Engineering a nanobody against holo-[acyl-carrier-protein] synthase

The surface this nanobody covers on holo-[acyl-carrier-protein] synthase, from a Verrucomicrobiales bacterium, has three parts: helices bearing arginines and aromatic side chains, a short stretch of strand, and a glycine-rich loop. Nothing here rests on a binding measurement, and every structure and outcome is a prediction.

Target sequence: MIVGTGLDIIDVERVRAIHQRWGDRFLSRFLGDAEKAYFCAAADPAPGIAARFAAKEAVSKALGTGIGGRVGWHDIEIANEPSGRPNVTLQAGALEVLQELGGRQVLISLSHSQGQAAAMAVIEG

Starting nanobody: QVQLQESGGGLVQAGGSLRLSCAASGNDFEFYWFGWYRQAPGKEREFVAAILINDRTNYADSVKGRFTISRDNAKNTVYLQMNSLKPEDTAVYYCASDFRDYWGQGTQVTVSS

Computed backbone of the complex, before any changes:
């Protein structure tokens, strides 16, 4: 059963500019250490960083809260399986909200182009 | 780091409007993400609105359509425009940055019926 859905789209060039100006300080605002490490070797990390931002926004929308209230950026961790498939782990406030909704897992899909990154989230109960 | 100071609170009749301001001092105003939270007496502090990267905004359901968060980078100021105020909007309103890492002192909003 689907108990929530979320979608987000973000401008890659806006994210690139902020990352170029603020570097790790920017990434640390919404990514954990493992998530940041994923981008260390990328030649052009901006599309992937933008997709992760959009994914966390999409997850928060699927939870019904958005970012800022009960659910923060660091409550949502996104990692890639060896296949390249992204997965989501929730903790703290995000996990609590998931449980209150009767959700069992969060599934996401990410995509990006030169100009935009998009993510969708589905909560399965 | 950022230091935050709220202003613009006061007493207003139901249906009226107020604009809250949050003056930010310190370096790199454009770097910080901002939110407004509120706390009524005897209740927990609750989320009102946030302005994020790319000027993306998020609102609590109770204020959607009535409140607007914005920022002015030239003035290092975050605003909360509050329209169609209701008695249940009565609270101390706090400005916060970086998802509640830094807080202002709060400004009282009282909405009379």
């Amino acid at each position: 059963m689907i108990v929530g859905t979320g979608l987000d789209i973000i401008d890659v060039e806006r994210v690139r500019a902020i990352h170029q100006r603020w570097g790790d300080r920017f990434l640390s605002r919404f990514l954990g250490d493992a998530e940041k490490a994923y981008f260390c070797a990328a030649a052009d990390p901006a599309p992937g960083i933008a997709a992760r931002f959009a994914a966390k926004e999409a997850v928060s929308k699927a939870l019904g809260t958005g970012i800022g209230g009960r659910v923060g950026w660091h409550d949502i961790e996104i990692a890639n399986e060896p296949s390249g498939r992204p997965n989501v782990t929730l903790q703290a406030g995000a996990l609590e909200v998931l449980q209150e909704l009767g959700g069992r897992q969060v599934l996401i899909s990410l995509s990006h182009s030169q100009g935009q990154a998009a993510a969708m989230a589905v909560i399965e109960g | 780091q950022v230091q935050l100071q709220e202003s613009g609170g006061g007493l207003v009749q139901a249906g009226g409007s107020l604009r809250l301001s949050c003056a930010a001092s310190g370096n790199d105003f454009e770097f910080y993400w901002f939110g407004w939270y509120r706390q009524a007496p005897g209740k927990e502090r609750e989320f009102v609105a946030a302005i994020l990267i790319n000027d993306r905004t998020n609102y609590a359901d109770s204020v959607k359509g009535r409140f607007t968060i914005s920022r002015d980078n030239a003035k290092n100021t975050v605003y909360l425009q509050m329209n169609s105020l209701k008695p249940e909007d009565t609270a101390v309103y706090y400005c916060a940055s970086d998802f509640r890492d830094y807080w202002g002192q709060g400004t009282q909003v009282t909405v009379s019926s």

Numbering runs sequentially along each chain and follows no antibody scheme. Swaps are always in the binder, and the starting design is the first lead.

Step 1. E30Q/D98E/D101E alters three acidic residues. Binder E30 forms a salt bridge with target R21, binder D98 forms one with target R29, and binder D101 makes no lasting contact. The variant's predicted grip on the target loosens sharply, and no reliable complex emerges. Neutralizing one acid and lengthening another could upset both bridges, but the swaps cannot be judged separately.

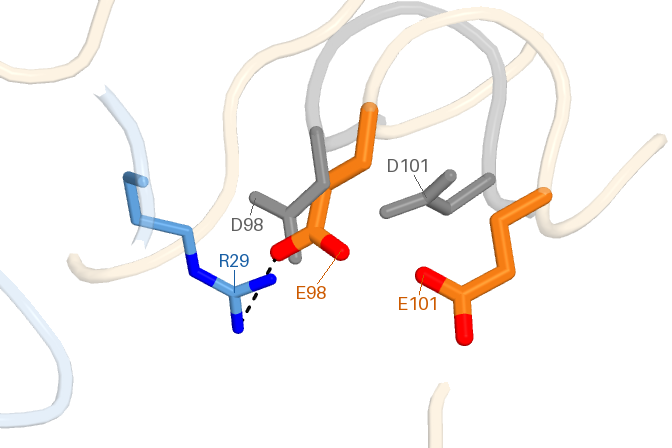
D98E and D101E are shown with target R29, with old side chains in gray, new ones in orange and target residues in blue. These views use one predicted model apiece and draw its polar contacts as dashes; the text goes by what most predictions agree on, which may be fewer bonds.

Step 2. N58S shortens a CDR2 residue that rests on target G66 and hydrogen-bonds to the backbone of target I67. The modelled bond with the target is weaker than in the current lead. The binder's placement becomes uncertain, perhaps because serine cannot reach the loop backbone as asparagine does.

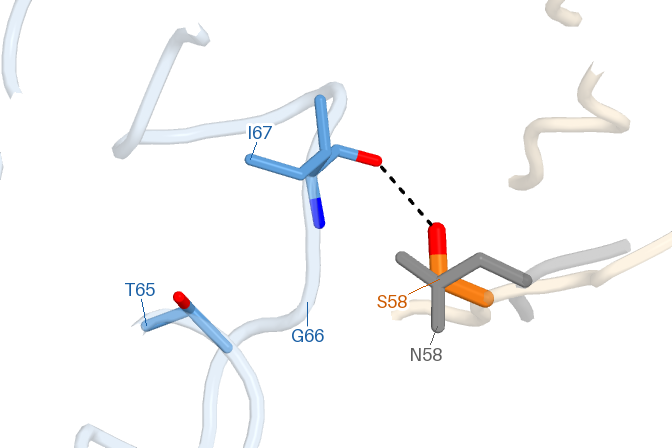
N58S is shown with target T65, G66 and I67.

Step 3. Y32L replaces a CDR1 tyrosine that only grazes target R25 and R29. The swap is predicted to leave the binder about as potent as the current lead. Leucine brushes target R29, while binder W33 and F99 shed some packing. The tyrosine ring apparently contributes little, and the lead stays.

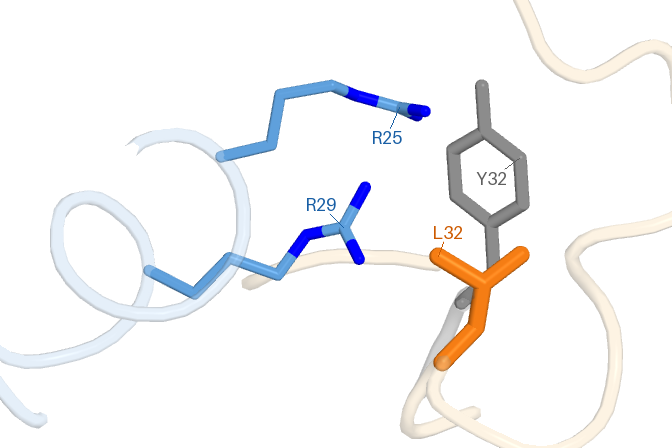
Y32L is shown with target R25 and R29.

Step 4. F99V removes a CDR3 ring that lies against target G68 and G72. The computed verdict is essentially unchanged binding. Valine just reaches target R29, and binder W33 leaves target F30. The phenylalanine's contact with the loop seems to be worth little, and the swap is not kept.

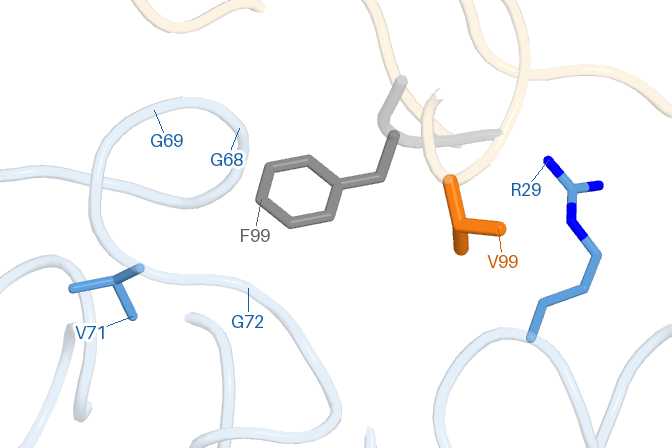
F99V is shown with target R29, G68, G69, V71 and G72.

Step 5. Y32R puts a positive charge where the tyrosine skims target R25 and R29. The predicted affinity roughly equals that of the current lead. The arginine packs on target R29, close to the like charges of both target residues. Binder D28 gains a salt bridge to target R29, and binder I53 a backbone hydrogen bond to target R14, which may offset the repulsion. The starting design remains the lead.

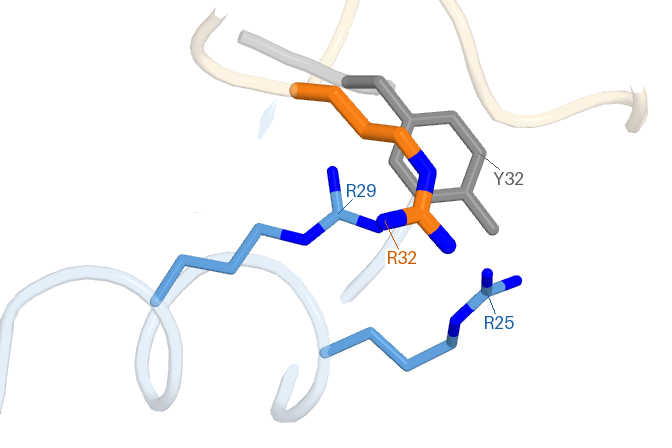
Y32R is shown with target R25 and R29.

Step 6. I53F enlarges a CDR2 residue nestled among target I18, F26 and F53. Per the model, it probably enhances recognition of the target. The ring keeps those partners, and its backbone hydrogen-bonds to target R14. That bond also appears in step 5 without a net gain, so fuller occupation of this hydrophobic pocket is the likelier cause. I53F becomes the current lead.

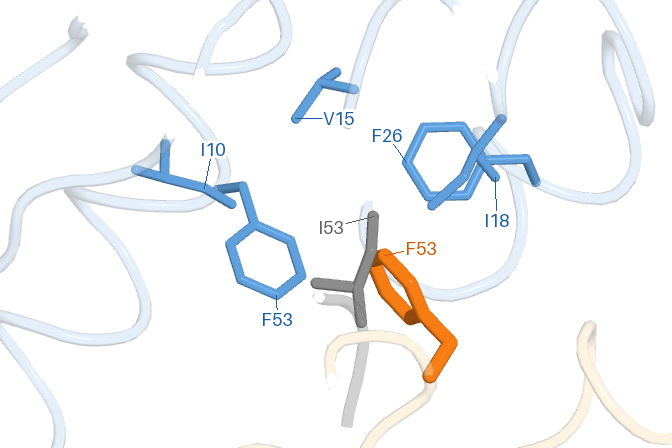
I53F is shown with target I10, V15, I18, F26 and F53.

Step 7. E30I/L52P/F99W changes all three CDRs. In the current lead, binder E30 has no stable partner, binder L52 lies on target F53 and W73, and binder F99 on target R29 and W73. The modelled grip loosens greatly, leaving no dependable binding arrangement. Proline may distort CDR2, or tryptophan may crowd the interface, but neither is tested alone.

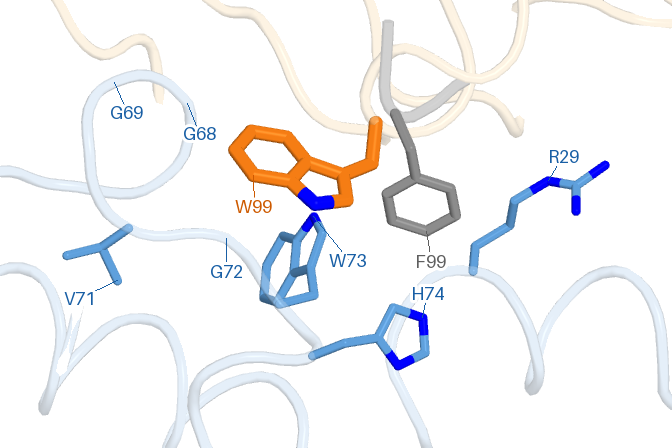
F99W is shown with target R29, G68, G69, V71, G72, W73 and H74.

Step 8. F29V shrinks a CDR1 residue that has no regular contact with the target. The predicted bond is weaker than in the current lead. Valine makes no regular contact either, although binder R71 now sits near the like charge of target R14. The contacts explain little here; the phenylalanine may support the shape of CDR1 from within.

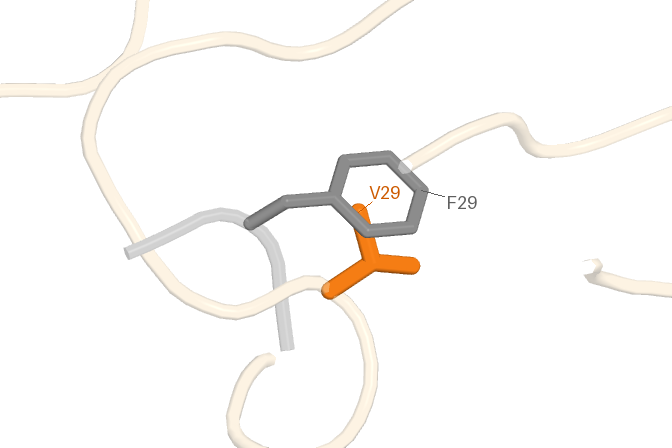
F29V is shown with no target residue near enough to draw.

Step 9. E30D shortens an acid that, in the current lead, holds no target residue steadily. The variant is expected to be about equally potent. Aspartate lightly touches target R21, and binder N54 gains packing on target R14. With the charge preserved and no firm contact to lose, the shorter chain seems to cost nothing. The lead is unchanged.

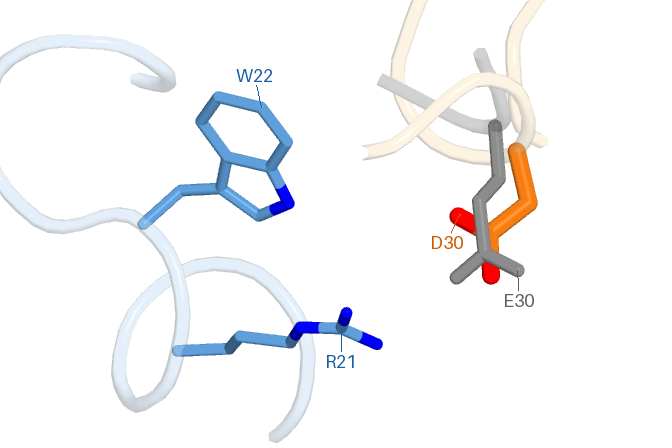
E30D is shown with target R21 and W22.

Step 10. N58R replaces the asparagine that, in the current lead, sits on target G66 and hydrogen-bonds to the backbones of target T65 and I67. The predicted verdict is greatly reduced binding, with no trustworthy placement on the target. Taken with N58S, this suggests that the loop needs an amide of just this reach, with serine too short and arginine too bulky.

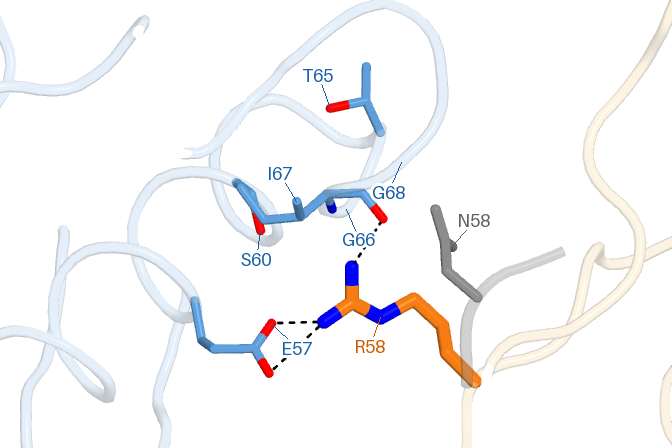
N58R is shown with target E57, S60, T65, G66, I67 and G68.

Step 11. F31W/A50Q/L52R introduces three larger side chains. Binder F31 packs on target W22 and makes a backbone hydrogen bond to target R29, binder A50 grazes target I67, and binder L52 rests on target F53 and W73. The computed affinity trails that of the current lead by far, and the model settles on no convincing complex. Crowding and a charge forced against aromatic rings are both plausible causes.

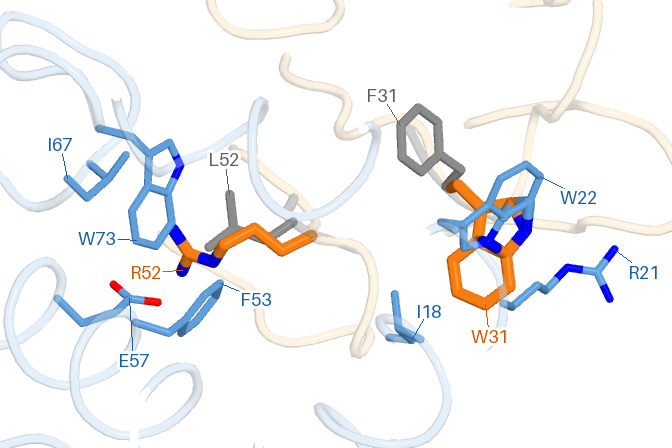
F31W and L52R are shown with target I18, R21, W22, F53, E57, I67 and W73.

Step 12. A50S/L52V/F53Y reworks CDR2. Binder A50 skims target I67, binder L52 packs on target F53 and W73, and binder F53 occupies the pocket at target I18, F26 and F53. Per the model, the set probably impairs recognition. Serine gains a hydrogen bond to the target I67 backbone, but valine hardly reaches its neighbors, and tyrosine gives up target F26 while meeting target I10 and R14. Lost hydrophobic packing may outweigh the new bond.

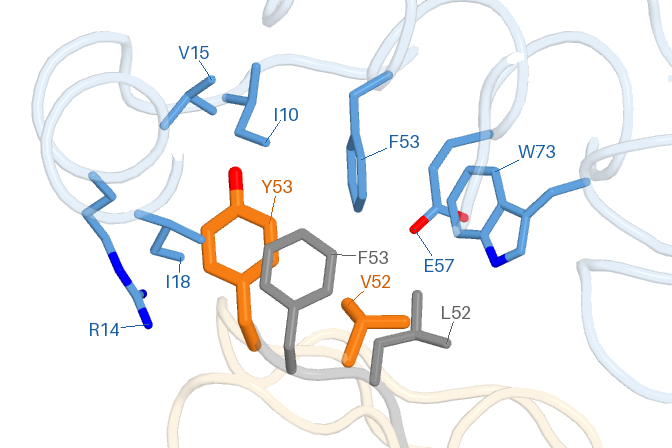
F53Y and L52V are shown with target I10, R14, V15, I18, F53, E57 and W73.

Step 13. F31I/W33F/F99Y exchanges three aromatic residues. Binder F31 contacts target W22 and R29, while binder W33 and F99 both lie against target R29 and W73. The predicted grip tightens greatly. Isoleucine packs on target W22, R25, F26 and R29, and the new phenylalanine adds target F30. Tyrosine lies along target G68, V71 and G72, hydrogen-bonding to the backbones of target G69 and R70. Binder D28 and E30 also settle onto target R25 and W22, respectively. A closer fit to both helix and loop may explain the gain, though no one swap can claim it. All three enter the current lead.

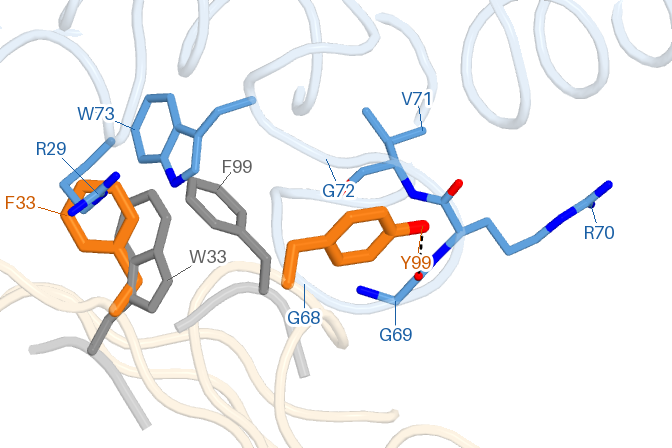
F99Y and W33F are shown with target R29, G68, G69, R70, V71, G72 and W73.

Step 14. L52F enlarges a residue that now packs only on target F53. The modelled bond is stronger than in the current lead. The ring instead meets target I67 and W73. Binder F53 gains target I10 and V15, and binder I31 trades target R29 for I18, though binder D55 loses a salt bridge to target R14. The larger hydrophobic group probably fills the space between loop and helix more completely. L52F is carried forward.

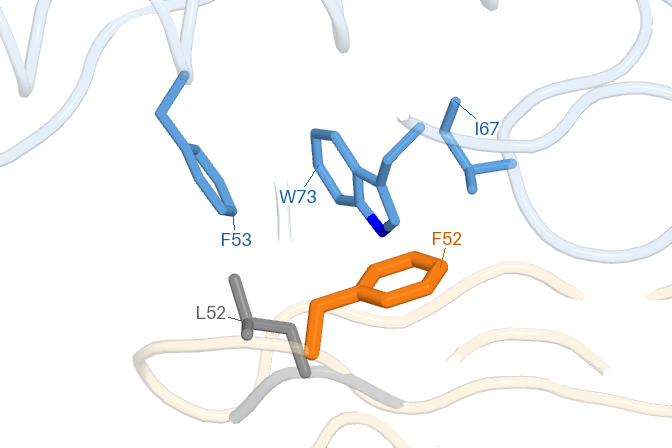
L52F is shown with target F53, I67 and W73.

Step 15. I31L/F33V/D98I places aliphatic residues at three sites. Binder I31 packs on target I18, W22 and R25, binder F33 on target R29, F30, F53 and W73, and binder D98 pairs with target R29. The set is predicted to make the binder far less potent. Leucine exchanges target I18 for F26, valine only brushes target W73, and isoleucine turns to target G68. Losing the salt bridge to target R29 is a plausible cause, but the other swaps may share the cost.

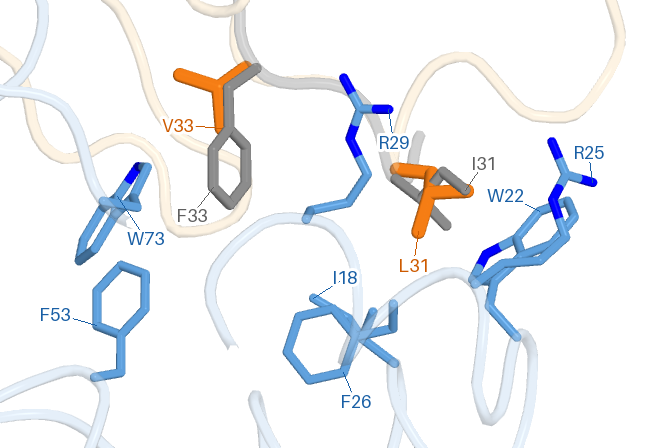
I31L and F33V are shown with target I18, W22, R25, F26, R29, F53 and W73.

Step 16. E30L removes an acid that now forms a salt bridge with target R21 and both packs on and hydrogen-bonds to target W22. The computed verdict is reduced binding. Leucine scarcely touches target R21 and can make neither polar bond. Since aspartate is tolerated in an earlier lead, the carboxylate probably matters more than the chain length.

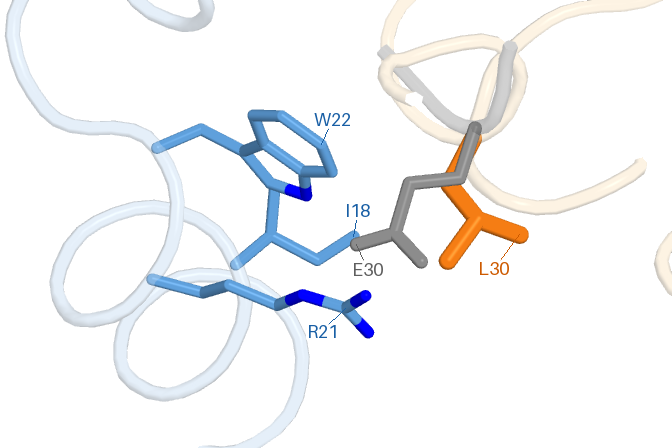
E30L is shown with target I18, R21 and W22.

Step 17. R56S trims an arginine that forms salt bridges with target D8 and E57, hydrogen-bonds to the target I9 backbone, and packs on target I10 and F53. The predicted affinity is about equal to that of the current lead. Serine hydrogen-bonds to target E57, and binder N54 moves onto target I10. The arginine's bonds may barely repay the cost of ordering and desolvating it. The lead keeps R56.

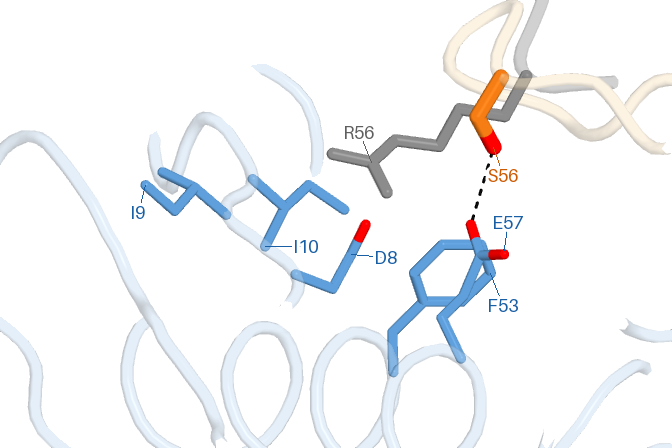
R56S is shown with target D8, I9, I10, F53 and E57.

Step 18. F33G deletes the side chain lying against target R29, F30, F53 and W73. Per the model, it probably leaves recognition intact. Glycine makes no sustained contact, but binder I31 picks up target R29 and binder F52 picks up target F53 and E57, which may compensate. This makes F33V alone an unlikely explanation for step 15. The swap is not adopted.

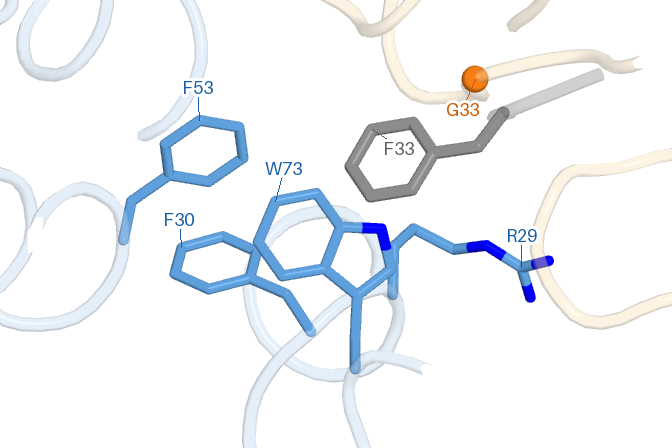
F33G is shown with target R29, F30, F53 and W73.

The best design overall is the lead from step 14, carrying F31I/W33F/L52F/I53F/F99Y. It has a confidently modelled interface and is predicted to bind far better than the start.

Final nanobody: QVQLQESGGGLVQAGGSLRLSCAASGNDFEIYFFGWYRQAPGKEREFVAAIFFNDRTNYADSVKGRFTISRDNAKNTVYLQMNSLKPEDTAVYYCASDYRDYWGQGTQVTVSS

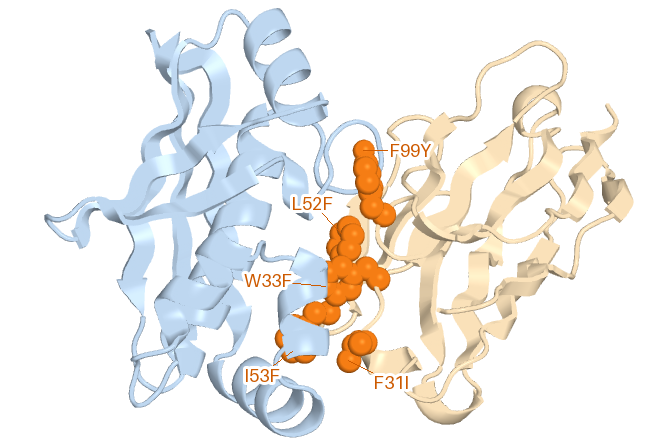
The whole final complex is shown with the target in pale blue, the binder in pale orange and the side chains that differ from the start as orange spheres.

The predictions favor a binder that fills this target's hydrophobic patches from CDR2, with phenylalanine at binder 53 in the pocket around target I18, F26 and F53, and another at binder 52 against target I67 and W73. They favor asparagine at binder 58 for the target's loop backbone, an acid at binder 30 near target R21 and W22, and phenylalanine retained at binder 29. Isoleucine at binder 31 on the helix, tyrosine at binder 99 on the loop and aspartate at binder 98 opposite target R29 are also favored, although the evidence comes from combined swaps. Binder positions 32, 33 and 56 appear tolerant, even where they make extensive contact. The predictions argue against serine or arginine at binder 58, leucine at binder 30, valine at binder 29 and, less certainly, proline, arginine or valine at binder 52.